Antibody Fv mutations at the interface with a Sphingomonadales RNA-binding protein

The target was an RNA-binding protein from Sphingomonadales. Its site comprised an alanine-rich helix, the arginine-rich loop following it, and a neighboring pair of strands.

Target sequence: MASPGAAGSIRLDKLLWYLRFARSRSLAQALIAAGHIRLDGRRVTRASCAVHAGQTLVLPVGERIEVLRLLSLPGRRGPASEAQAHYLRLGPEAPSPPSAAISGEGKAVSRDASDEPME

Starting Fv sequence: VH: EVQLVQSGAEVKKPGSSVKVSCKASGGTFSKSSFSWVRQAPGQGLEWMGGIDLIIGTTNYAQKFQGRVTITADESTSTAYMELSSLRSEDTAVYYCARENYDVNNPEQHLPSWGQGTLVTVSS VL: NFMLTQPHSVSESPGKTVTISCTRSSGDIDWDFVYWYQQRPGSAPTTVIYRDTERPSGVPDRFSGSIDSSSNSASLTISGLKTEDEADYYCQSTDFMRRSWVFGGGTKLTVL

This is the structural model for those sequences.
């Protein structure tokens, strides 16, 4: 169930922390400030940027740049399987995912990459 | 206030290795990225590679893949670049550049440059 | 990686305005931040523009950066030219997918 307190949006830094792309909110904020995140093809550097379901997120996960379609917004930082249910990994054809959405499946089940070295 | 102090000039023989240090002060070291850039005499700036401490990754320019190793030591606030199998063409000034991404100081989200380290490769 | 193309040299008289272009070969210029560095002979580069248009503390306001999506280029504009502005200027951007830096070839500015 999506967060009832997030009336259709969530801050980007909280989103990254809840989805386990960063192991702390402080690290999520640094990741965003460094310009490592794209939202619907745009560079985003403000941690408070509002994010909605249906948007496409591009970010580093491990050694790779991942393209994700947000299916729903998380309401908490739960286990990895819960986090992964909120998004679909898209293949290398992002940011236009309709024909490539299936090809990204192999990356969608990875562990929270923010808790591991990105080498 | 962010300062980068590099190790001193070196004269090296072909086939040897050089390791240049870049000691950083100011800001949170682990919220930094470091790039290594070289400049041969009379030439432009050439990116060699970098280390991103936020993500925990290193990336190298294709030209230097296999010869360059970039590391960082948080306990000494120092980044390193090691270039192996030196050739005369590697004679250059080697610069480190640091970006610090402390969200409280967005004006510091720009590259600060070290003073440069001349590496001369001669037989 | 994409390429960034700069003119090899530009010259202009003191007090005038010069613009140095930086054209991106593939992908959109506004996808990645553009930085501008000044390098005087014998010195390390210094950042004069970061994140497309921002000026670091201590850089005179006669330096400005801009992005032109229609020509897929960035520009550094220096107004009120002074002889001390004579230097090499480099643009730089990032290849987001490869997490690498891309430099322009550099532009020698002569103030005559």
């Amino acid at each position: 169930m999506a967060s009832p307190g997030a009336a259709g949006s969530i801050r980007l830094d909280k989103l990254l922390w809840y989805l386990r792309f960063a192991r702390s909110r402080s690290l999520a904020q640094a990741l965003i400030a460094a310009g490592h995140i794209r939202l619907d093809g745009r560079r985003v550097t403000r941690a408070s940027c509002a994010v909605h379901a249906g948007q496409t997120l591009v970010l580093p996960v491990g050694e790779r740049i991942e393209v994700l379609r947000l299916l729903s917004l998380p309401g908490r930082r739960g286990p990895a399987s819960e986090a992964q249910a909120h998004y679909l990994r898209l293949g290398p054809e992002a940011p236009s995912p309709p024909s490539a959405a299936i090809s990204g499946e192999g990356k969608a089940v990875s562990r929270d990459a923010s808790d591991e070295p990105m080498e | 206030e962010v300062q980068l102090v590099q190790s001193g000039a070196e004269v090296k023989k072909p086939g040897s290795s050089v390791k240049v240090s870049c000691k950083a002060s100011g800001g949170t070291f682990s919220k930094s990225s470091f790039s290594w850039v070289r400049q041969a005499p009379g030439q432009g700036l050439e990116w060699m590679g970098g280390i991103d401490l936020i993500i925990g990754t290193t990336n190298y320019a294709q030209k230097f893949q296999g010869r360059v190793t970039i590391t960082a030591d948080e306990s000494t606030s120092t980044a390193y670049m090691e270039l192996s199998s030196l050739r005369s063409e590697d004679t250059a000034v080697y610069y480190c550049a640091r970006e610090n991404y402390d969200v409280n100081n967005p004006e510091q989200h720009l590259p600060s440059w070290g003073q440069g380290t001349l590496v001369t490769v001669s037989s | 990686n994409f390429m960034l193309t700069q003119p090899h040299s530009v010259s202009e008289s003191p007090g005038k305005t010069v613009t140095i272009s930086c054209t991106r070969s593939s992908g959109d210029i506004d996808w990645d931040f553009v930085y501008w560095y000044q390098q005087r002979p014998g010195s390390a580069p210094t950042t004069v523009i970061y994140r497309d248009t921002e000026r670091p503390s201590g850089v005179p306001d006669r330096f400005s950066g801009s992005i032109d999506s229609s020509s897929n280029s960035a520009s550094l504009t220096i107004s009120g030219l002074k002889t001390e502005d004579e230097a090499d200027y480099y643009c730089q951007s990032t290849d987001f997918m490869r997490r690498s830096w891309v430099f322009g070839g550099g532009t020698k500015l002569t103030v005559l």

Residues were numbered sequentially along each chain. In the starting design, the heavy chain lay against target Ala30, Ala33 and Ala34 in the helix and reached His36 and Pro60. The light chain met target Arg38 and Arg43 in the loop and Val58 and Ile65 in the strands. All structures and outcomes described here were computed, and none was measured. Each mutant was made from and compared with the template, the best design up to that point.

1. Heavy-chain I55H/Y101W ranked far worse than the starting template. Ile55 in CDR-H2 had rested against target His36, Pro60 and Met118, and Tyr101 in CDR-H3 against Ala33 and Ala34. The mutant could not be placed reliably. A polar imidazole or a bulkier indole may have fitted these largely nonpolar surfaces poorly.

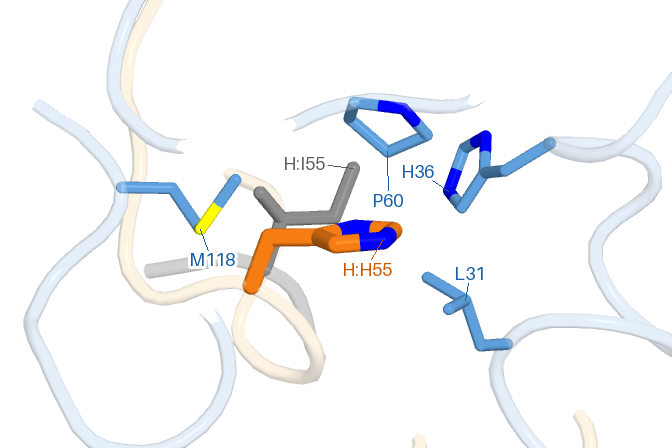
Heavy-chain I55H overlaid on the template pose near target His36, Pro60 and Met118, with the old side chain gray, the new one orange and target residues blue. Each close-up shows one of several predicted models, with close polar atoms joined by dashes; some don't hold up in repeat predictions, and the text doesn't count them.

2. Light-chain D52Y/R99Y was predicted to impair binding. Asp52 in CDR-L2 had formed a salt bridge with target Arg43, while Arg99 in CDR-L3 had hydrogen-bonded to the backbone of target Gly62 and Arg64. No dependable pose emerged, but neutral tyrosines probably could not reproduce these interactions.

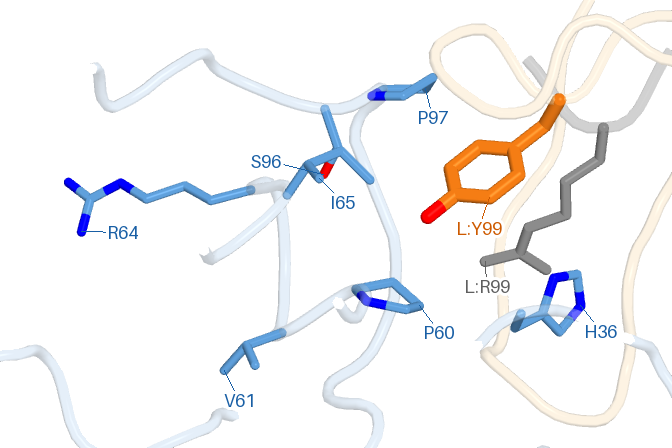
Light-chain R99Y beside target Pro60, Val61, Arg64 and Ile65.

3. Predicted affinity decreased sharply with heavy-chain T57K and light-chain D30E. Thr57 in CDR-H2 had only grazed target Gly62 and Glu63, and Asp30 in CDR-L1 had made a backbone hydrogen bond to target Arg43. These contacts did not explain so large a loss, and the mutant's placement was uncertain.

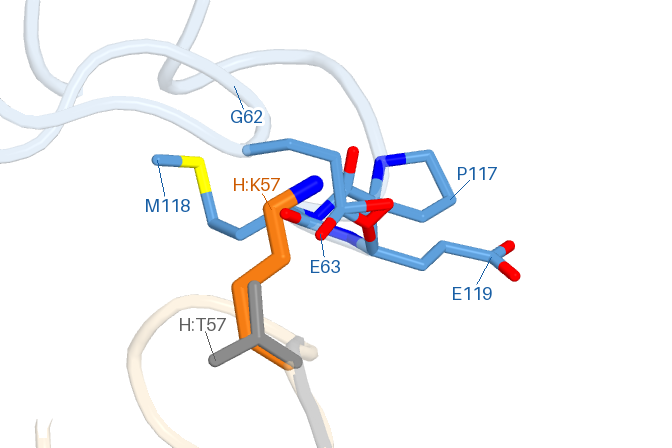
Heavy-chain T57K overlaid on the template pose near target Gly62 and Glu63.

4. Heavy-chain G56H with light-chain F33M was computed to be unfavorable. Gly56 in CDR-H2 had no persistent target contact, whereas Phe33 in CDR-L1 had lain against target Arg43 and Thr45. The new contacts could not be established. Losing either glycine's backbone freedom or an aromatic face beside the arginine could have been responsible.

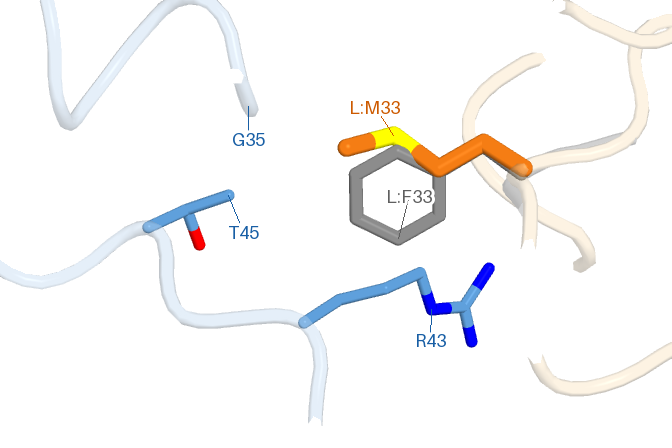
Light-chain F33M overlaid on the template pose near target Gly35, Arg43 and Thr45.

5. Light-chain D32G/D52E left predicted affinity essentially unchanged, and the template was retained. In CDR-L1, Gly32 lost the aspartate's salt bridge to target Arg38 but kept the backbone hydrogen bond to Arg43, with which Glu52 also preserved a salt bridge. The pose shifted, bringing light-chain Phe33 against target Gly35. The Arg38 salt bridge thus appeared dispensable in this combination.

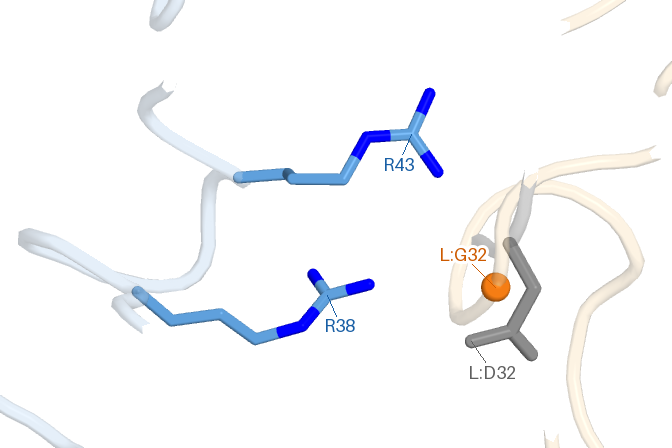
Light-chain D32G with target Arg38 and Arg43.

6. The modelled interaction became much weaker with heavy-chain T57H and light-chain F96M. Thr57 had been peripheral, but Phe96 in CDR-L3 had nestled among target His36, Arg38, Val58 and Ile65. Flexible methionine may have filled that space less well than a flat ring, although no trustworthy pose was obtained and the histidine could also have contributed.

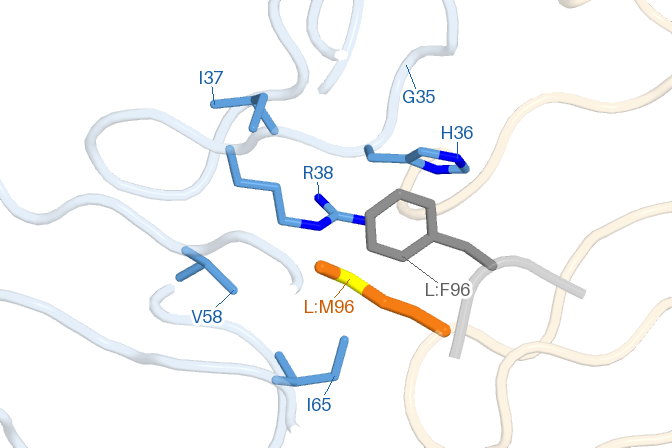
Light-chain F96M among target His36, Arg38, Val58 and Ile65.

7. Heavy-chain T57F/V103N ranked about level with the template and was not adopted. Phe57 made fuller contact with target Glu63, while Asn103 in CDR-H3 gave up the valine's contact with target Gln29. The pose moved, and light-chain Asp32 lost its backbone hydrogen bond to target Arg43. Gains and losses may have cancelled.

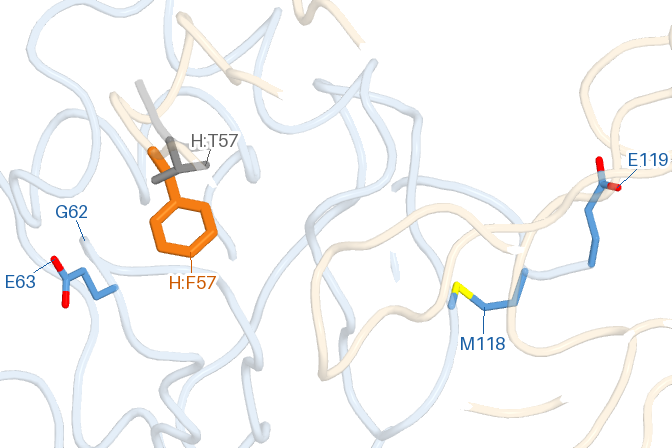
Heavy-chain T57F beside target Gly62 and Glu63.

8. Light-chain W31D/F96D was computed to be strongly unfavorable. Trp31 in CDR-L1 had made a backbone hydrogen bond to target Arg38, which Phe96 also touched. The mutant had no well-defined pose. Despite the nearby arginines, small carboxylates seemed poor substitutes for aromatic rings, perhaps because burying a charge beside target Val58 and Ile65 was costly.

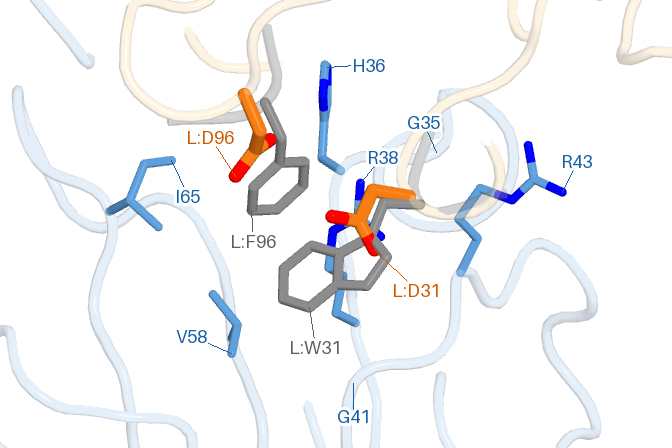
Light-chain W31D/F96D overlaid on the template pose near target His36, Arg38, Val58 and Ile65.

9. Heavy-chain G56V with light-chain F96N was predicted to impair binding severely. The complex could not be modelled with confidence. Small, polar asparagine probably could not replace the ring's packing between the target loop and strands, while branched valine may have strained CDR-H2.

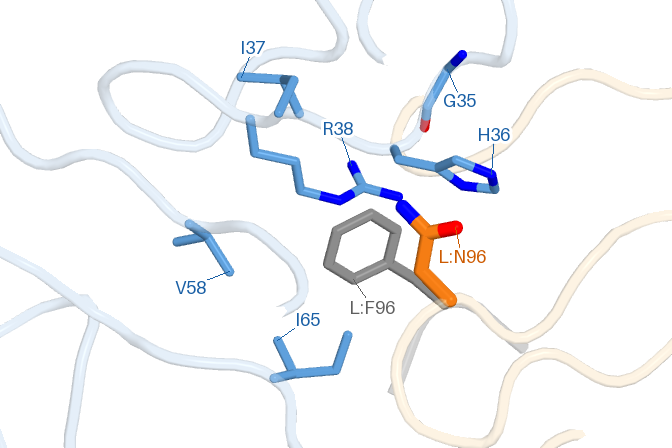
Light-chain F96N overlaid on the template pose near target His36, Arg38, Val58 and Ile65.

10. With heavy-chain Y101F and light-chain M97F, predicted affinity increased, and this mutant became the template. Phe101 kept the contacts with target Ala33 and Ala34 and added Ala30. Phe97 in CDR-L3 retained target Ile65 and also reached Ala94 and Ser96. The pose shifted, and light-chain Asp32 lost its backbone hydrogen bond to target Arg43. Broader nonpolar packing plausibly outweighed that loss, though neither mutation was tested alone.

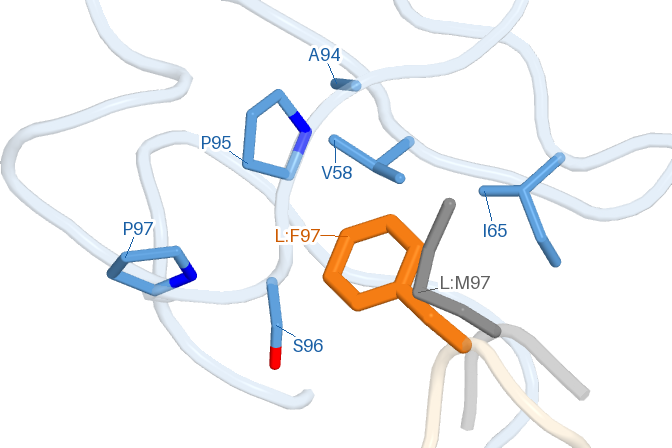
Light-chain M97F with target Ile65, Ala94 and Ser96.

11. Heavy-chain K31L with light-chain W31F ranked far better, and both mutations were carried into the template. Leu31 in CDR-H1 lost the lysine's hydrogen bond to target Ser26 but stayed against Ala30. Light-chain Phe31 kept the backbone hydrogen bond to target Arg38 and now also pressed against Arg38 and Pro98. Elsewhere, light-chain Arg51 gained contact with target Thr45. Leucine may have suited the nonpolar helix face, and the smaller ring may have settled more closely against the arginine.

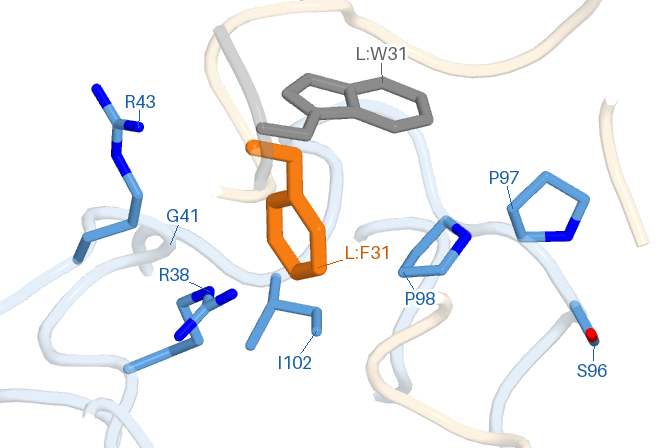
Light-chain W31F with target Arg38, Gly41, Arg43 and Pro98.

12. Heavy-chain I55L with light-chain F31Y was computed to be neutral, so the template stood. Ile55 had touched only target Pro60 in this template, whereas Leu55 also reached Leu31 and His36 of the target. Tyr31 kept both interactions with target Arg38 but lost Pro98, and light-chain Arg51 lost target Thr45. The added packing may have offset these losses.

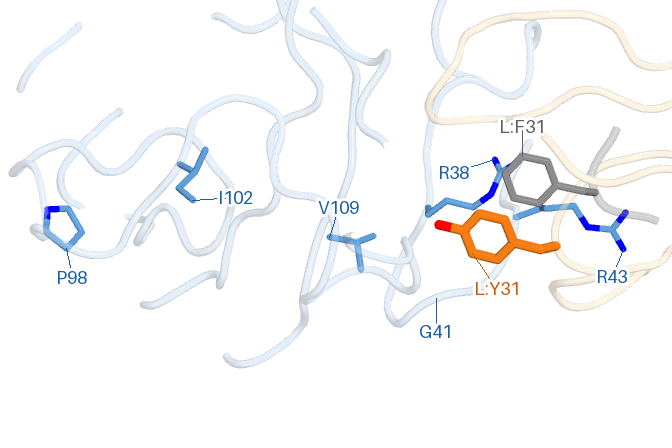
Light-chain F31Y near target Arg38, Pro98 and Ile102.

13. Light-chain D30Y/R98N made little difference to predicted binding and was not kept. In a shifted pose, Tyr30 preserved the backbone hydrogen bond to target Arg43 and added packing against it, without evident net benefit. Position 98 in CDR-L3 made no lasting target contact as either residue.

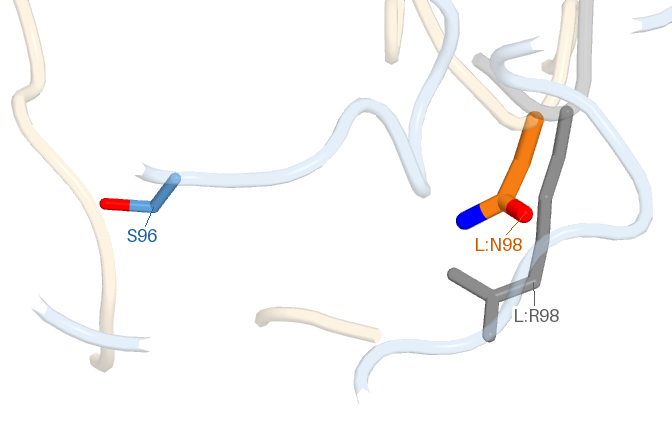
Light-chain R98N with target Ser96.

14. Heavy-chain F101V with light-chain F33Y weakened the modelled interaction. Val101 still met target Ala30 and Ala34 but no longer Ala33, while Tyr33 kept the contacts with target Arg43 and Thr45. The pose moved, separating light-chain Arg51 from Thr45. Reduced coverage of the helix was a plausible cause, but an effect of the added hydroxyl could not be excluded.

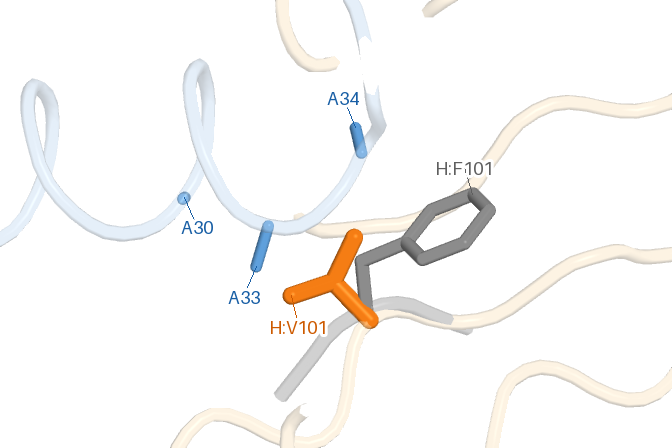
Heavy-chain F101V against target Ala30, Ala33 and Ala34, with the template overlaid on the mutant pose.

15. Light-chain S26M/F31Y ranked about the same as the template and did not replace it. Neither serine nor methionine at this CDR-L1 position engaged the target consistently. Tyr31 maintained its interactions with target Arg38 and exchanged Pro98 for Gly41, while heavy-chain Thr57 came to rest on target Gly62. Tyrosine again appeared tolerated at light-chain position 31.

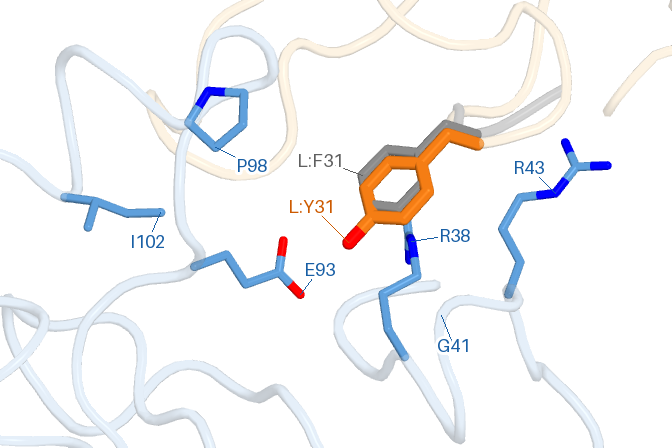
Light-chain F31Y near target Arg38, Gly41 and Pro98.

The best design overall was mutant 11, which carried heavy-chain K31L/Y101F and light-chain W31F/M97F. It ranked far better than the starting design, and its interface was predicted with confidence.

Final Fv sequence: VH: EVQLVQSGAEVKKPGSSVKVSCKASGGTFSLSSFSWVRQAPGQGLEWMGGIDLIIGTTNYAQKFQGRVTITADESTSTAYMELSSLRSEDTAVYYCARENFDVNNPEQHLPSWGQGTLVTVSS VL: NFMLTQPHSVSESPGKTVTISCTRSSGDIDFDFVYWYQQRPGSAPTTVIYRDTERPSGVPDRFSGSIDSSSNSASLTISGLKTEDEADYYCQSTDFFRRSWVFGGGTKLTVL

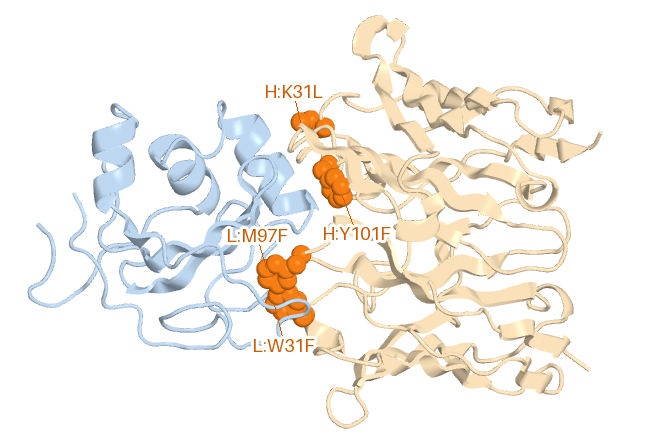
The final complex, with the target pale blue, the Fv pale orange and the side chains that differ from the start as orange spheres.

Taken together, the predictions favored nonpolar coverage of the target helix by heavy-chain Leu31, Ile54 and Phe101, with isoleucine or leucine at position 55 against target Pro60. On the light chain they favored phenylalanine or tyrosine at position 31 against target Arg38, Phe33 against Arg43, and Phe96 and Phe97 over the strands. Polar contacts accompanied this packing: heavy-chain Asp52 with target His36, an acid at light-chain position 52 with target Arg43, and light-chain Arg51 and Arg99 with the target backbone.

The predictions most consistently disfavored replacing light-chain Phe96 with a nonaromatic residue. Mutants also ranked worse when they replaced heavy-chain Gly56 or light-chain Phe33, placed tryptophan or valine at heavy-chain position 101, placed lysine or histidine at heavy-chain position 57, or exchanged light-chain Asp52 and Arg99 for tyrosines. Because every mutant carried two mutations, these preferences for individual positions remained inferences.